Client: The target is the putative tautomerase YusQ: MPLVRIDLARGKTEHYRQTVGDVVYEAMIATLNVPADDRFQIIAEHSPNDFIVDQNYLGIKRTDDVIVIQVTLNAGRSVDLKRAFYKAVADGLHQRLDLRREDVFINLVETAKENWSFGNGEAQYA

The starting nanobody, numbered sequentially along its chain, is: EVQLVESGGGLVQPGGSLRLSCAASGRTFSGISMGWYRQAPGKGRELVAGISGWRDRTGYADSVKGRFTISRDNAKNTLYLQMNSLRPEDTAVYYCAFVELVYEGGEFVWLDYWGQGTLVTVSS

The predicted pose of the binder on its target:
């Protein structure tokens, strides 16, 4: 079960933000073997002064349309599956929203199953 | 073979209504994100309404919000667009489409599927 944080600048429509969420969800199911209906997403808009992303890091030119996506998930996926996920998200956002692929920033955070509490103060995966 | 066939277009007066249908075949479309798009003469294609594979959440372009309703019937494998309070600027060819991520040729690729379109003309 992944937890997703999606951060972007204020000024996009509700449909735009929903589409970002849908692309990430569909890519996780297809590439990372996430079960259908496992969806936990926090989508946050930021004013320009509260959303600072280097526009040239590693020679990749970004614009103010940059989207930062962080996915926390259990460890165990191969590097090849992770690469497929990165590509699927960038390609999907480009195809559906005309977002530049350079503006898709992804970080995966792997954790152990015991590091989840879904409620009740219990570790349901432990 | 996946096929999408739109119907329900026609000539209608301003303020009138039309219901577009998109019959899908070649696979079941429950749980898949789909949309209605339109292309007016001399303009690019734009999204009009979308329905998510996640719990059928809907979204609309600002220009049609409150007037158009997207829905689907999973038993009939059919997507609908109810268009009310039509305006001359709604005149366009309307397409249904979906995009899915498939594993093909050793890689994951997004494939898009489009219908042939149905013409809607809003004029006196």
């Amino acid at each position: 079960m992944p937890l997703v944080r999606i951060d972007l600048a204020r000024g996009k429509t509700e449909h735009y933000r929903q589409t970002v969420g849908d692309v990430v969800y569909e890519a996780m199911i297809a590439t990372l073997n996430v079960p259908a209906d496992d969806r936990f997403q926090i989508i946050a808009e930021h004013s320009p002064n509260d959303f600072i992303v280097d526009q040239n890091y590693l020679g990749i030119k970004r614009t103010d349309d940059v989207i930062v996506i962080q996915v926390t998930l259990n460890a165990g996926r191969s590097v090849d599956l992770k690469r497929a996920f990165y590509k699927a998200v960038a390609d999907g956002l480009h195809q559906r929203l005309d977002l530049r692929r350079e503006d898709v920033f992804i970080n995966l955070v792997e954790t152990a199953k015991e590091n989840w509490s879904f409620g009740n103060g219990e570790a349901q995966y432990a | 073979e996946v096929q999408l066939v739109e119907s329900g277009g026609g000539l209608v007066q301003p303020g009138g209504s039309l219901r577009l249908s998109c019959a899908a075949s070649g696979r079941t479309f429950s749980g898949i994100s789909m949309g209605w798009y339109r292309q007016a003469p001399g303009k690019g294609r734009e999204l009009v309404a979308g329905i998510s594979g996640w719990r059928d959440r809907t979204g609309y372009a600002d220009s049609v919000k409150g007037r158009f309703t997207i829905s689907r019937d999973n038993a009939k494998n059919t997507l609908y667009l109810q268009m009310n309070s039509l305006r001359p600027e709604d005149t366009a060819v309307y397409y249904c489409a979906f995009v899915e991520l498939v594993y093909e040729g050793g890689e994951f690729v997004w494939l898009d599927y489009w219908g042939q379109g149905t013409l809607v003309t809003v004029s006196s």

Consultant: All structures and binding effects here come from computer modelling, not measurement.

Client: What does Trp54→Lys + Trp110→His do to the nanobody?

Consultant: Predicted affinity falls sharply, and no reliable pose emerges. In the starting design, CDR2's Trp54 lies against the target's Tyr25, Asp37 and Arg39, while CDR3's Trp110 covers its Asp91 and Gly92 and hydrogen-bonds to its Ala88 backbone. Losing two broad rings probably removes much of the support.

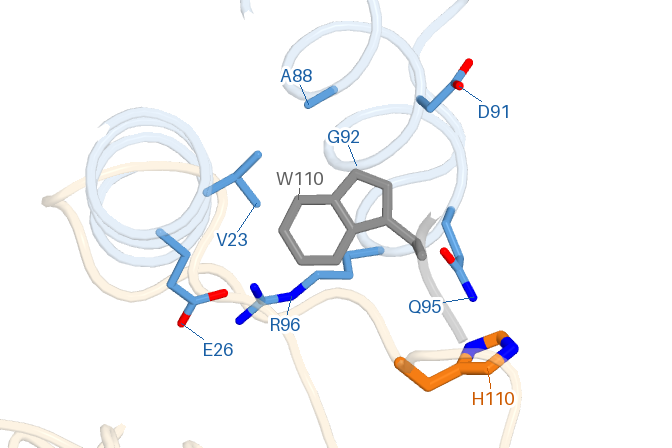
Trp110→His laid onto the earlier pose near target Ala88, Asp91 and Gly92, with the old side chain gray, the new orange and target residues blue. Here and below, any dashes link polar atoms that lie close in one sampled model; a bond that most other predictions lack is treated as absent in the text.

Client: What about Val99→Glu + Phe108→Met in CDR3?

Consultant: This variant is predicted to bind far worse, with no dependable placement. Val99 only grazes the target's Gln95, but Phe108 rests on its Ala30, Thr31 and Ala84. Either the new charge or the lost ring could be responsible.

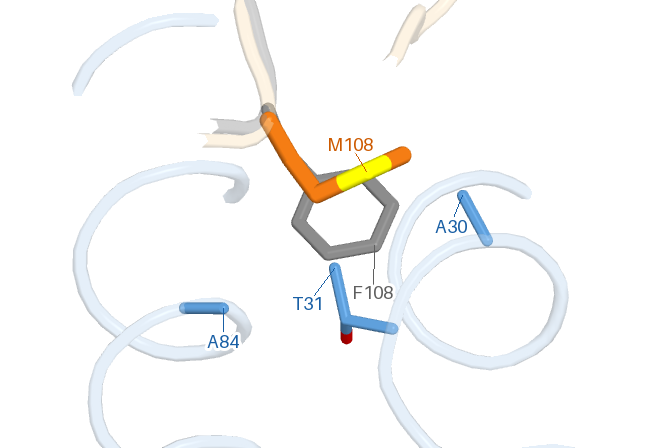
Phe108→Met beside target Ala30, Thr31 and Ala84.

Client: And Arg57→Phe + Leu101→Phe?

Consultant: Predicted affinity is much lower, and the binding geometry is uncertain. CDR2's Arg57 leans on the target's Gln18, and CDR3's Leu101 sits against its Ala27, Ala30 and Ala88. A ring may crowd those helical alanines, though the two effects cannot be separated.

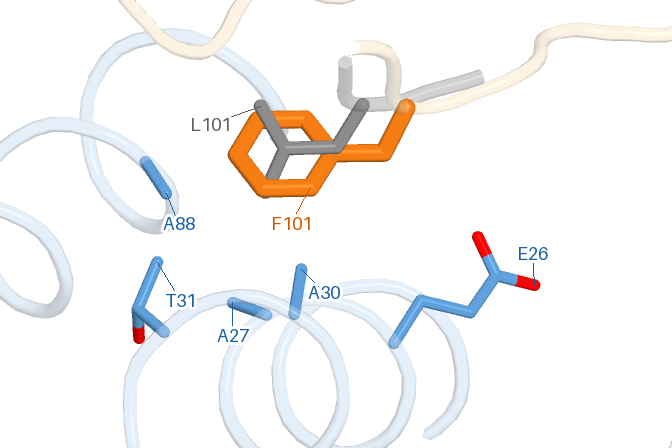
Leu101→Phe among target Ala27, Ala30 and Ala88.

Client: How does Phe108→Ile fare alone?

Consultant: It is predicted to weaken binding. Isoleucine keeps the target's Ala30, Thr31 and Ala84 as partners and adds a backbone hydrogen bond to its Lys87, while the binder's Trp110 reaches target Arg96. These contacts do not explain the decline, and the starting design remains the current lead.

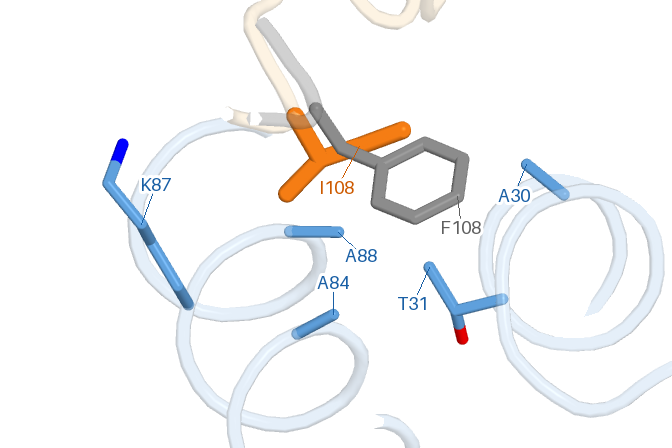
Phe108→Ile near target Ala30, Thr31, Ala84 and Lys87.

Client: What happens with Gly59→Tyr in CDR2?

Consultant: Predicted affinity is essentially unchanged. Glycine scarcely meets the target's His15 and Gln18, whereas tyrosine settles against His15. The binder's Asp112 gains a hydrogen bond to target Gln95, but its framework Lys65 loses a salt bridge to target Glu14. These may cancel out, and the substitution is not kept.

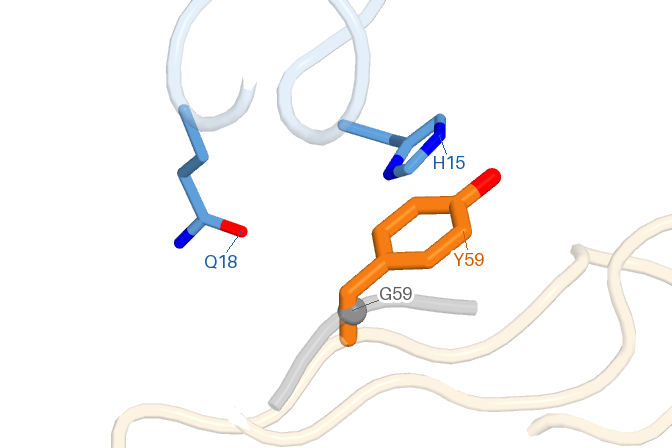
Gly59→Tyr beside target His15 and Gln18.

Client: And Val99→Tyr + Asp112→Glu in CDR3?

Consultant: Predicted affinity rises, making this the current lead. Both old residues only brush the target's Gln95. Tyr99 now lies against Gln95 and neighbouring Arg96, whose long side chains suit a ring, while Glu112 makes no lasting contact. The binder's Trp110 also meets Gln95, and target Asp37 gains a salt bridge from Arg55 and a hydrogen bond to its backbone from Trp54. Tyrosine is the likelier contributor, but that is an inference.

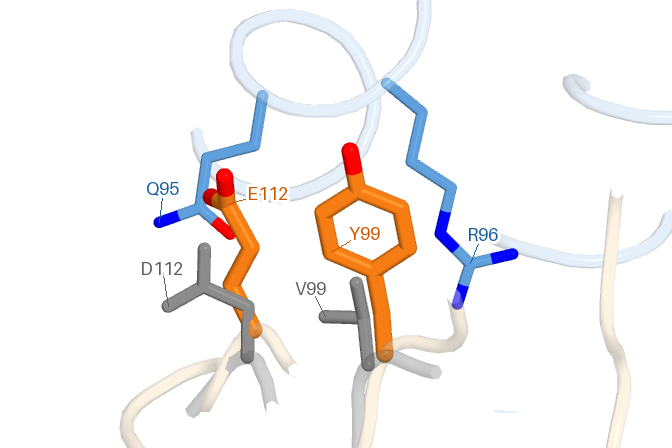
Val99→Tyr + Asp112→Glu near target Gln95 and Arg96.

Client: What does Ser52→Gly + Phe108→Leu do to that lead?

Consultant: The pair is predicted to weaken binding greatly. CDR2 loses Ser52's hydrogen bond to the target's Asp22, and leucine merely skims the Ala30 and Thr31 surface that phenylalanine covers. The Arg55 salt bridge also disappears, suggesting that both loops sit less snugly.

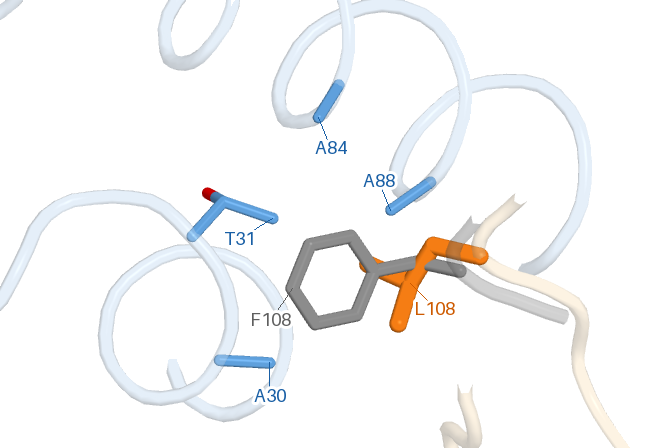
Phe108→Leu near target Ala30, Thr31, Ala84 and Ala88.

Client: What about Gly59→Tyr + Phe108→Ile together?

Consultant: This variant is predicted to bind better and becomes the current lead. Position 59 trades a backbone hydrogen bond to the target's Gln18 for ring contacts with His15 and Gln18 and a hydrogen bond to Asp22. Ile108 leaves the target's Ala30 but covers Thr31, Ala84, Lys87 and Ala88, its backbone bonding to Lys87. The binder's Glu107 forms a salt bridge with that lysine, although Arg57 and Thr58 give up contacts with Gln18. Neither substitution helps alone in the starting design, so the gain may depend on their pairing or on the changes at 99 and 112.

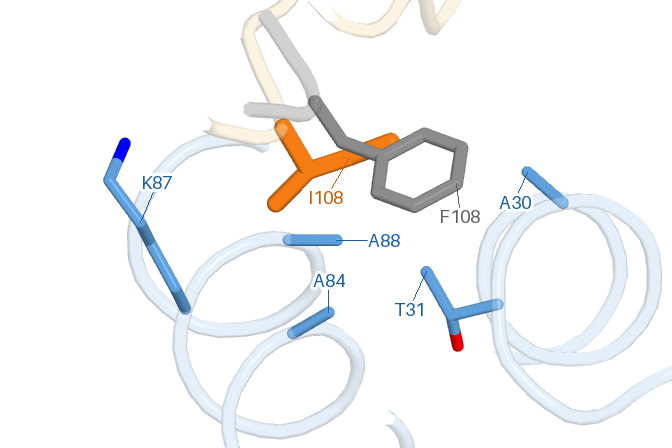
Phe108→Ile beside target Thr31, Ala84, Lys87 and Ala88.

Client: And Tyr99→Phe?

Consultant: Predicted affinity holds about steady. Tyrosine rests on the target's Arg96 in the current lead, and phenylalanine touches both Arg96 and Gln95. The hydroxyl therefore seems dispensable, though Tyr99 stays.

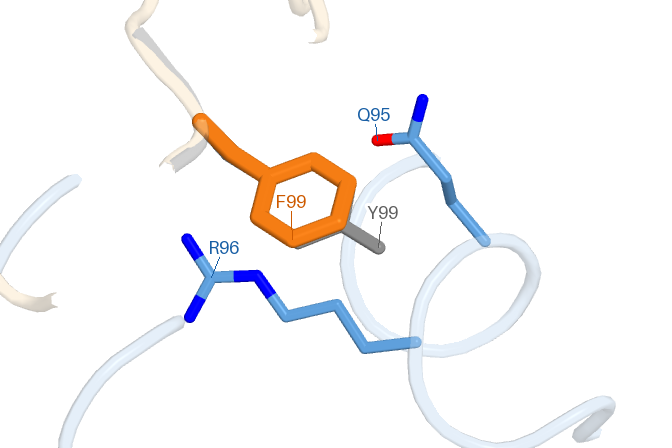
Tyr99→Phe against target Gln95 and Arg96.

Client: How does Arg57→Gln + Trp110→Lys turn out?

Consultant: Predicted affinity decreases steeply, with no trustworthy pose. In the current lead, Arg57 hydrogen-bonds to the target's Gln18, and Trp110 spans its Glu26, Asp91, Gly92 and Arg96 while bonding to the Ala88 backbone. Lysine could complement the acids, but probably cannot replace so wide a ring.

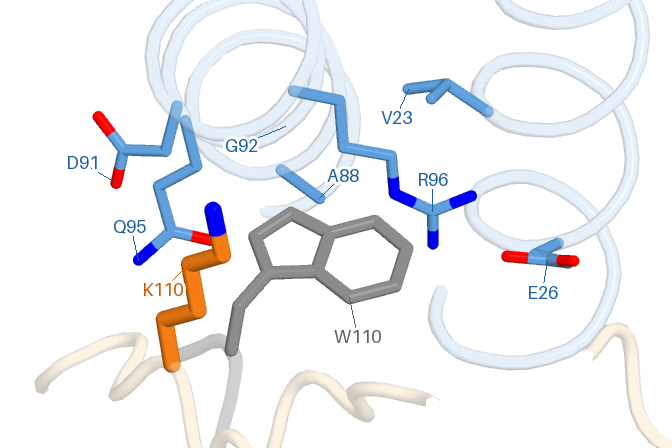
Trp110→Lys laid onto the earlier pose near target Glu26, Ala88, Asp91, Gly92 and Arg96.

Client: What does Ser33→Trp do in CDR1?

Consultant: Predicted affinity increases, and this becomes the current lead. Serine's hydrogen bond to the target's Glu26 gives way to tryptophan lying against its Asp22, which the binder's Tyr59 now presses on too. Filling the space along this helix appears to be worth more than one small polar contact.

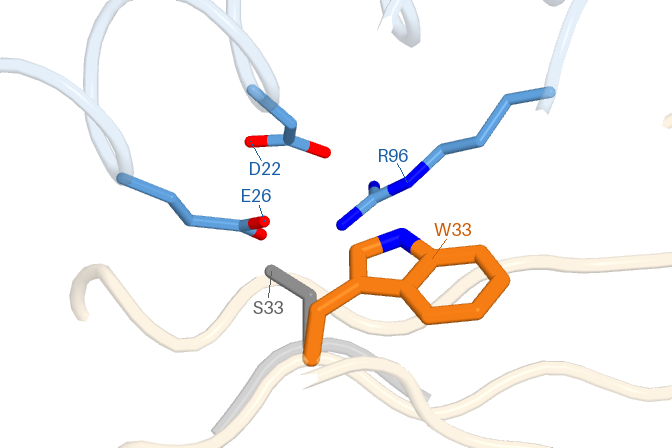
Ser33→Trp near target Asp22, Glu26 and Arg96.

Client: What about Arg57→Gln by itself?

Consultant: It is predicted to bind worse. Glutamine removes a positive charge near the target's Arg39, but loses the hydrogen bond to Gln18 and finds no stable partner. The binder's Arg55 also lets go of target Asp37. Arginine's reach apparently outweighs any repulsion.

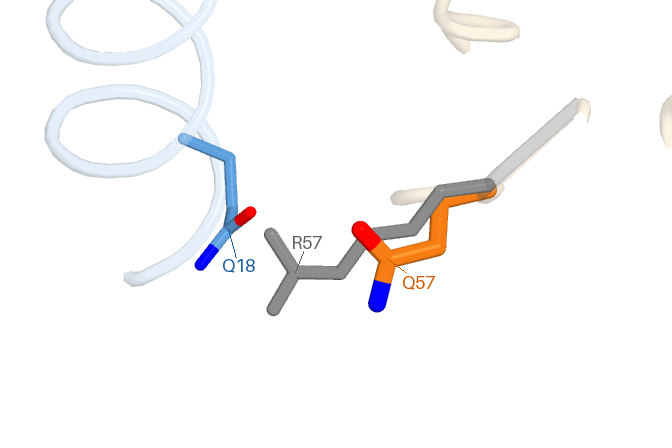
Arg57→Gln beside target Gln18.

Client: And Trp33→Phe + Ile108→Phe?

Consultant: Predicted affinity is far lower. Phe33 touches the target's Arg96 instead of Asp22, while Phe108 returns to its Ala30, Thr31 and Ala84, giving up Lys87 and Ala88. Either shift could matter, so simply being aromatic seems insufficient.

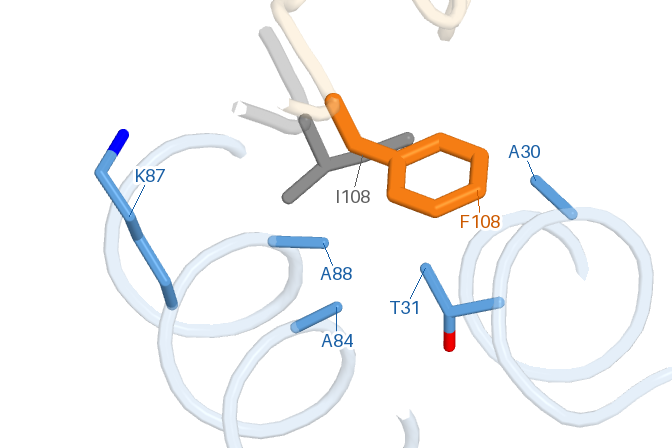
Ile108→Phe among target Ala30, Thr31, Ala84, Lys87 and Ala88.

Client: What comes of Ser52→Asn + Ile108→Gly?

Consultant: Together they are predicted to weaken binding severely. Ser52 hydrogen-bonds to the target's Asp22 and Arg39, whereas asparagine keeps only Asp22. Glycine vacates isoleucine's patch and hardly reaches target Lys87. The binder's Arg57 also loses its bond to target Gln18, and a new contact between Tyr103 and target Leu81 evidently cannot compensate.

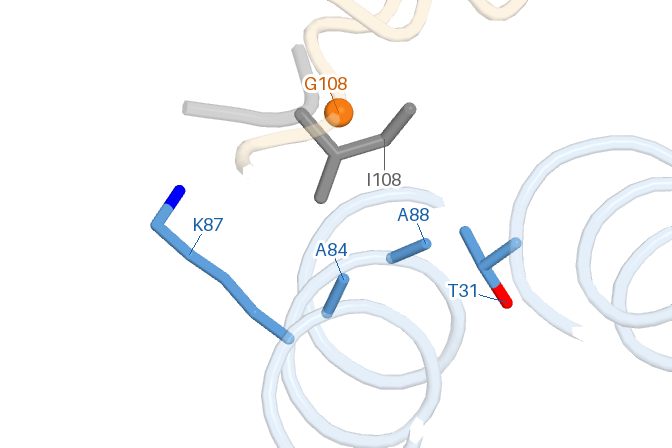
Ile108→Gly near target Thr31, Ala84, Lys87 and Ala88.

Client: How about Tyr59→Leu + Ile108→Lys?

Consultant: Predicted affinity falls drastically, and the complex has no convincing arrangement. Leucine cannot reproduce tyrosine's hydrogen bond to the target's Asp22. Lysine brings a positive charge to a largely nonpolar patch beside the target's Lys87, which plausibly adds to the cost.

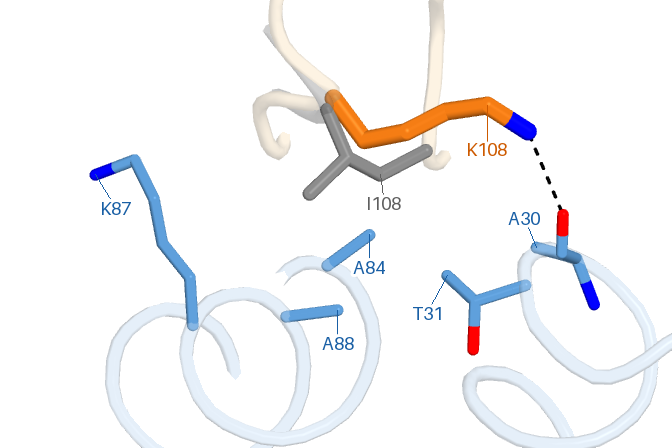
Ile108→Lys near target Thr31, Ala84, Lys87 and Ala88.

Client: And Ser52→Tyr + Trp54→Asp?

Consultant: This variant is predicted to bind much worse. Tyr52 leans on the target's Tyr25 and Glu26 but lacks serine's hydrogen bonds. Asp54 holds none of tryptophan's contacts, perhaps being repelled by target Asp37. The binder's Arg57 swaps target Gln18 for a salt bridge with Asp22, and Trp33 loses Asp22, suggesting a disruptive rearrangement.

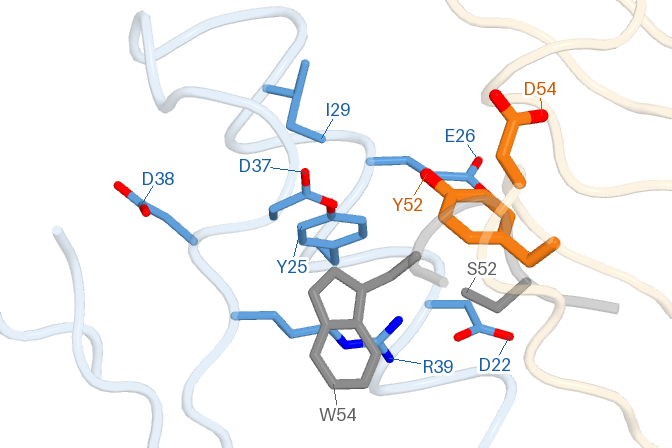
Ser52→Tyr + Trp54→Asp near target Asp22, Tyr25, Glu26, Asp37 and Arg39.

Client: What does Trp33→Asp + Trp54→Tyr give?

Consultant: Predicted affinity decreases substantially. Asp33 forms a salt bridge with the target's Arg96 but sits against its like-charged Asp22 and Glu26. Tyr54 keeps tryptophan's three target neighbours yet loses the hydrogen bond to the Asp37 backbone. The binder's Ser52, Arg57 and Tyr59 shed contacts too. Repulsion and the missing bond may both contribute.

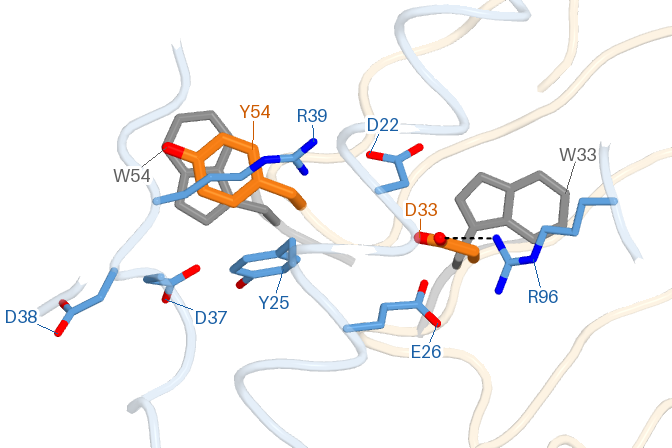
Trp33→Asp + Trp54→Tyr near target Asp22, Tyr25, Glu26, Asp37, Arg39 and Arg96.

Client: Which design comes out best overall?

Consultant: The one carrying Ser33→Trp + Gly59→Tyr + Val99→Tyr + Phe108→Ile + Asp112→Glu. It is predicted to bind far better than the starting design, with a confidently modelled interface.

Its sequence is: EVQLVESGGGLVQPGGSLRLSCAASGRTFSGIWMGWYRQAPGKGRELVAGISGWRDRTYYADSVKGRFTISRDNAKNTLYLQMNSLRPEDTAVYYCAFYELVYEGGEIVWLEYWGQGTLVTVSS

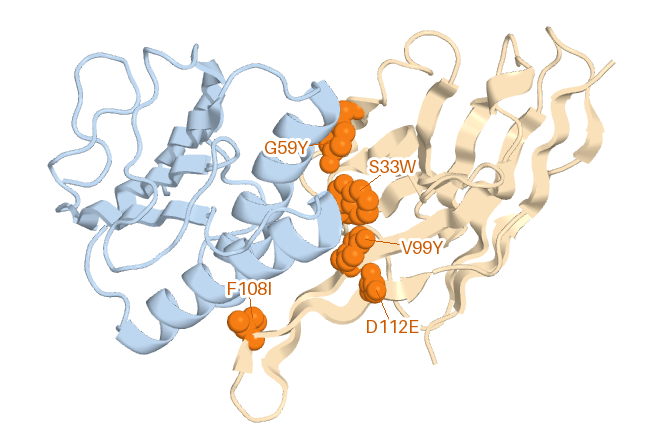
The whole final complex, with the target pale blue, the binder pale orange and side chains that differ from the start as orange spheres.

Client: So what does this target want from a binder?

Consultant: The predictions favor broad rings along its helices, supported by well-placed polar groups. Around the target's Asp22, that means Trp33, Tyr59 with its hydrogen-bonding hydroxyl, and a small Ser52 that also reaches target Arg39. Trp54 covers the target's Tyr25 and adjoining loop, Arg55 pairs with its Asp37, and Arg57 reaches its Gln18. From the framework, Leu47 and Lys65 meet the target's His15 and Glu14.

In CDR3, they favor Tyr or Phe at 99 against the target's Gln95 and Arg96, Leu101 on its alanines, and Trp110 over its Asp91 and Gly92. Ile108 suits the patch by target Lys87, with Glu107 supplying the opposite charge, but its advantage appears only alongside other substitutions.

The predictions argue against shortening Arg57 to glutamine. More tentatively, because the evidence comes from paired substitutions, they discourage replacing the tryptophans at 33, 54 and 110, altering Ser52, enlarging Leu101, placing acids at 33, 54 or 99, and putting glycine or lysine at 108.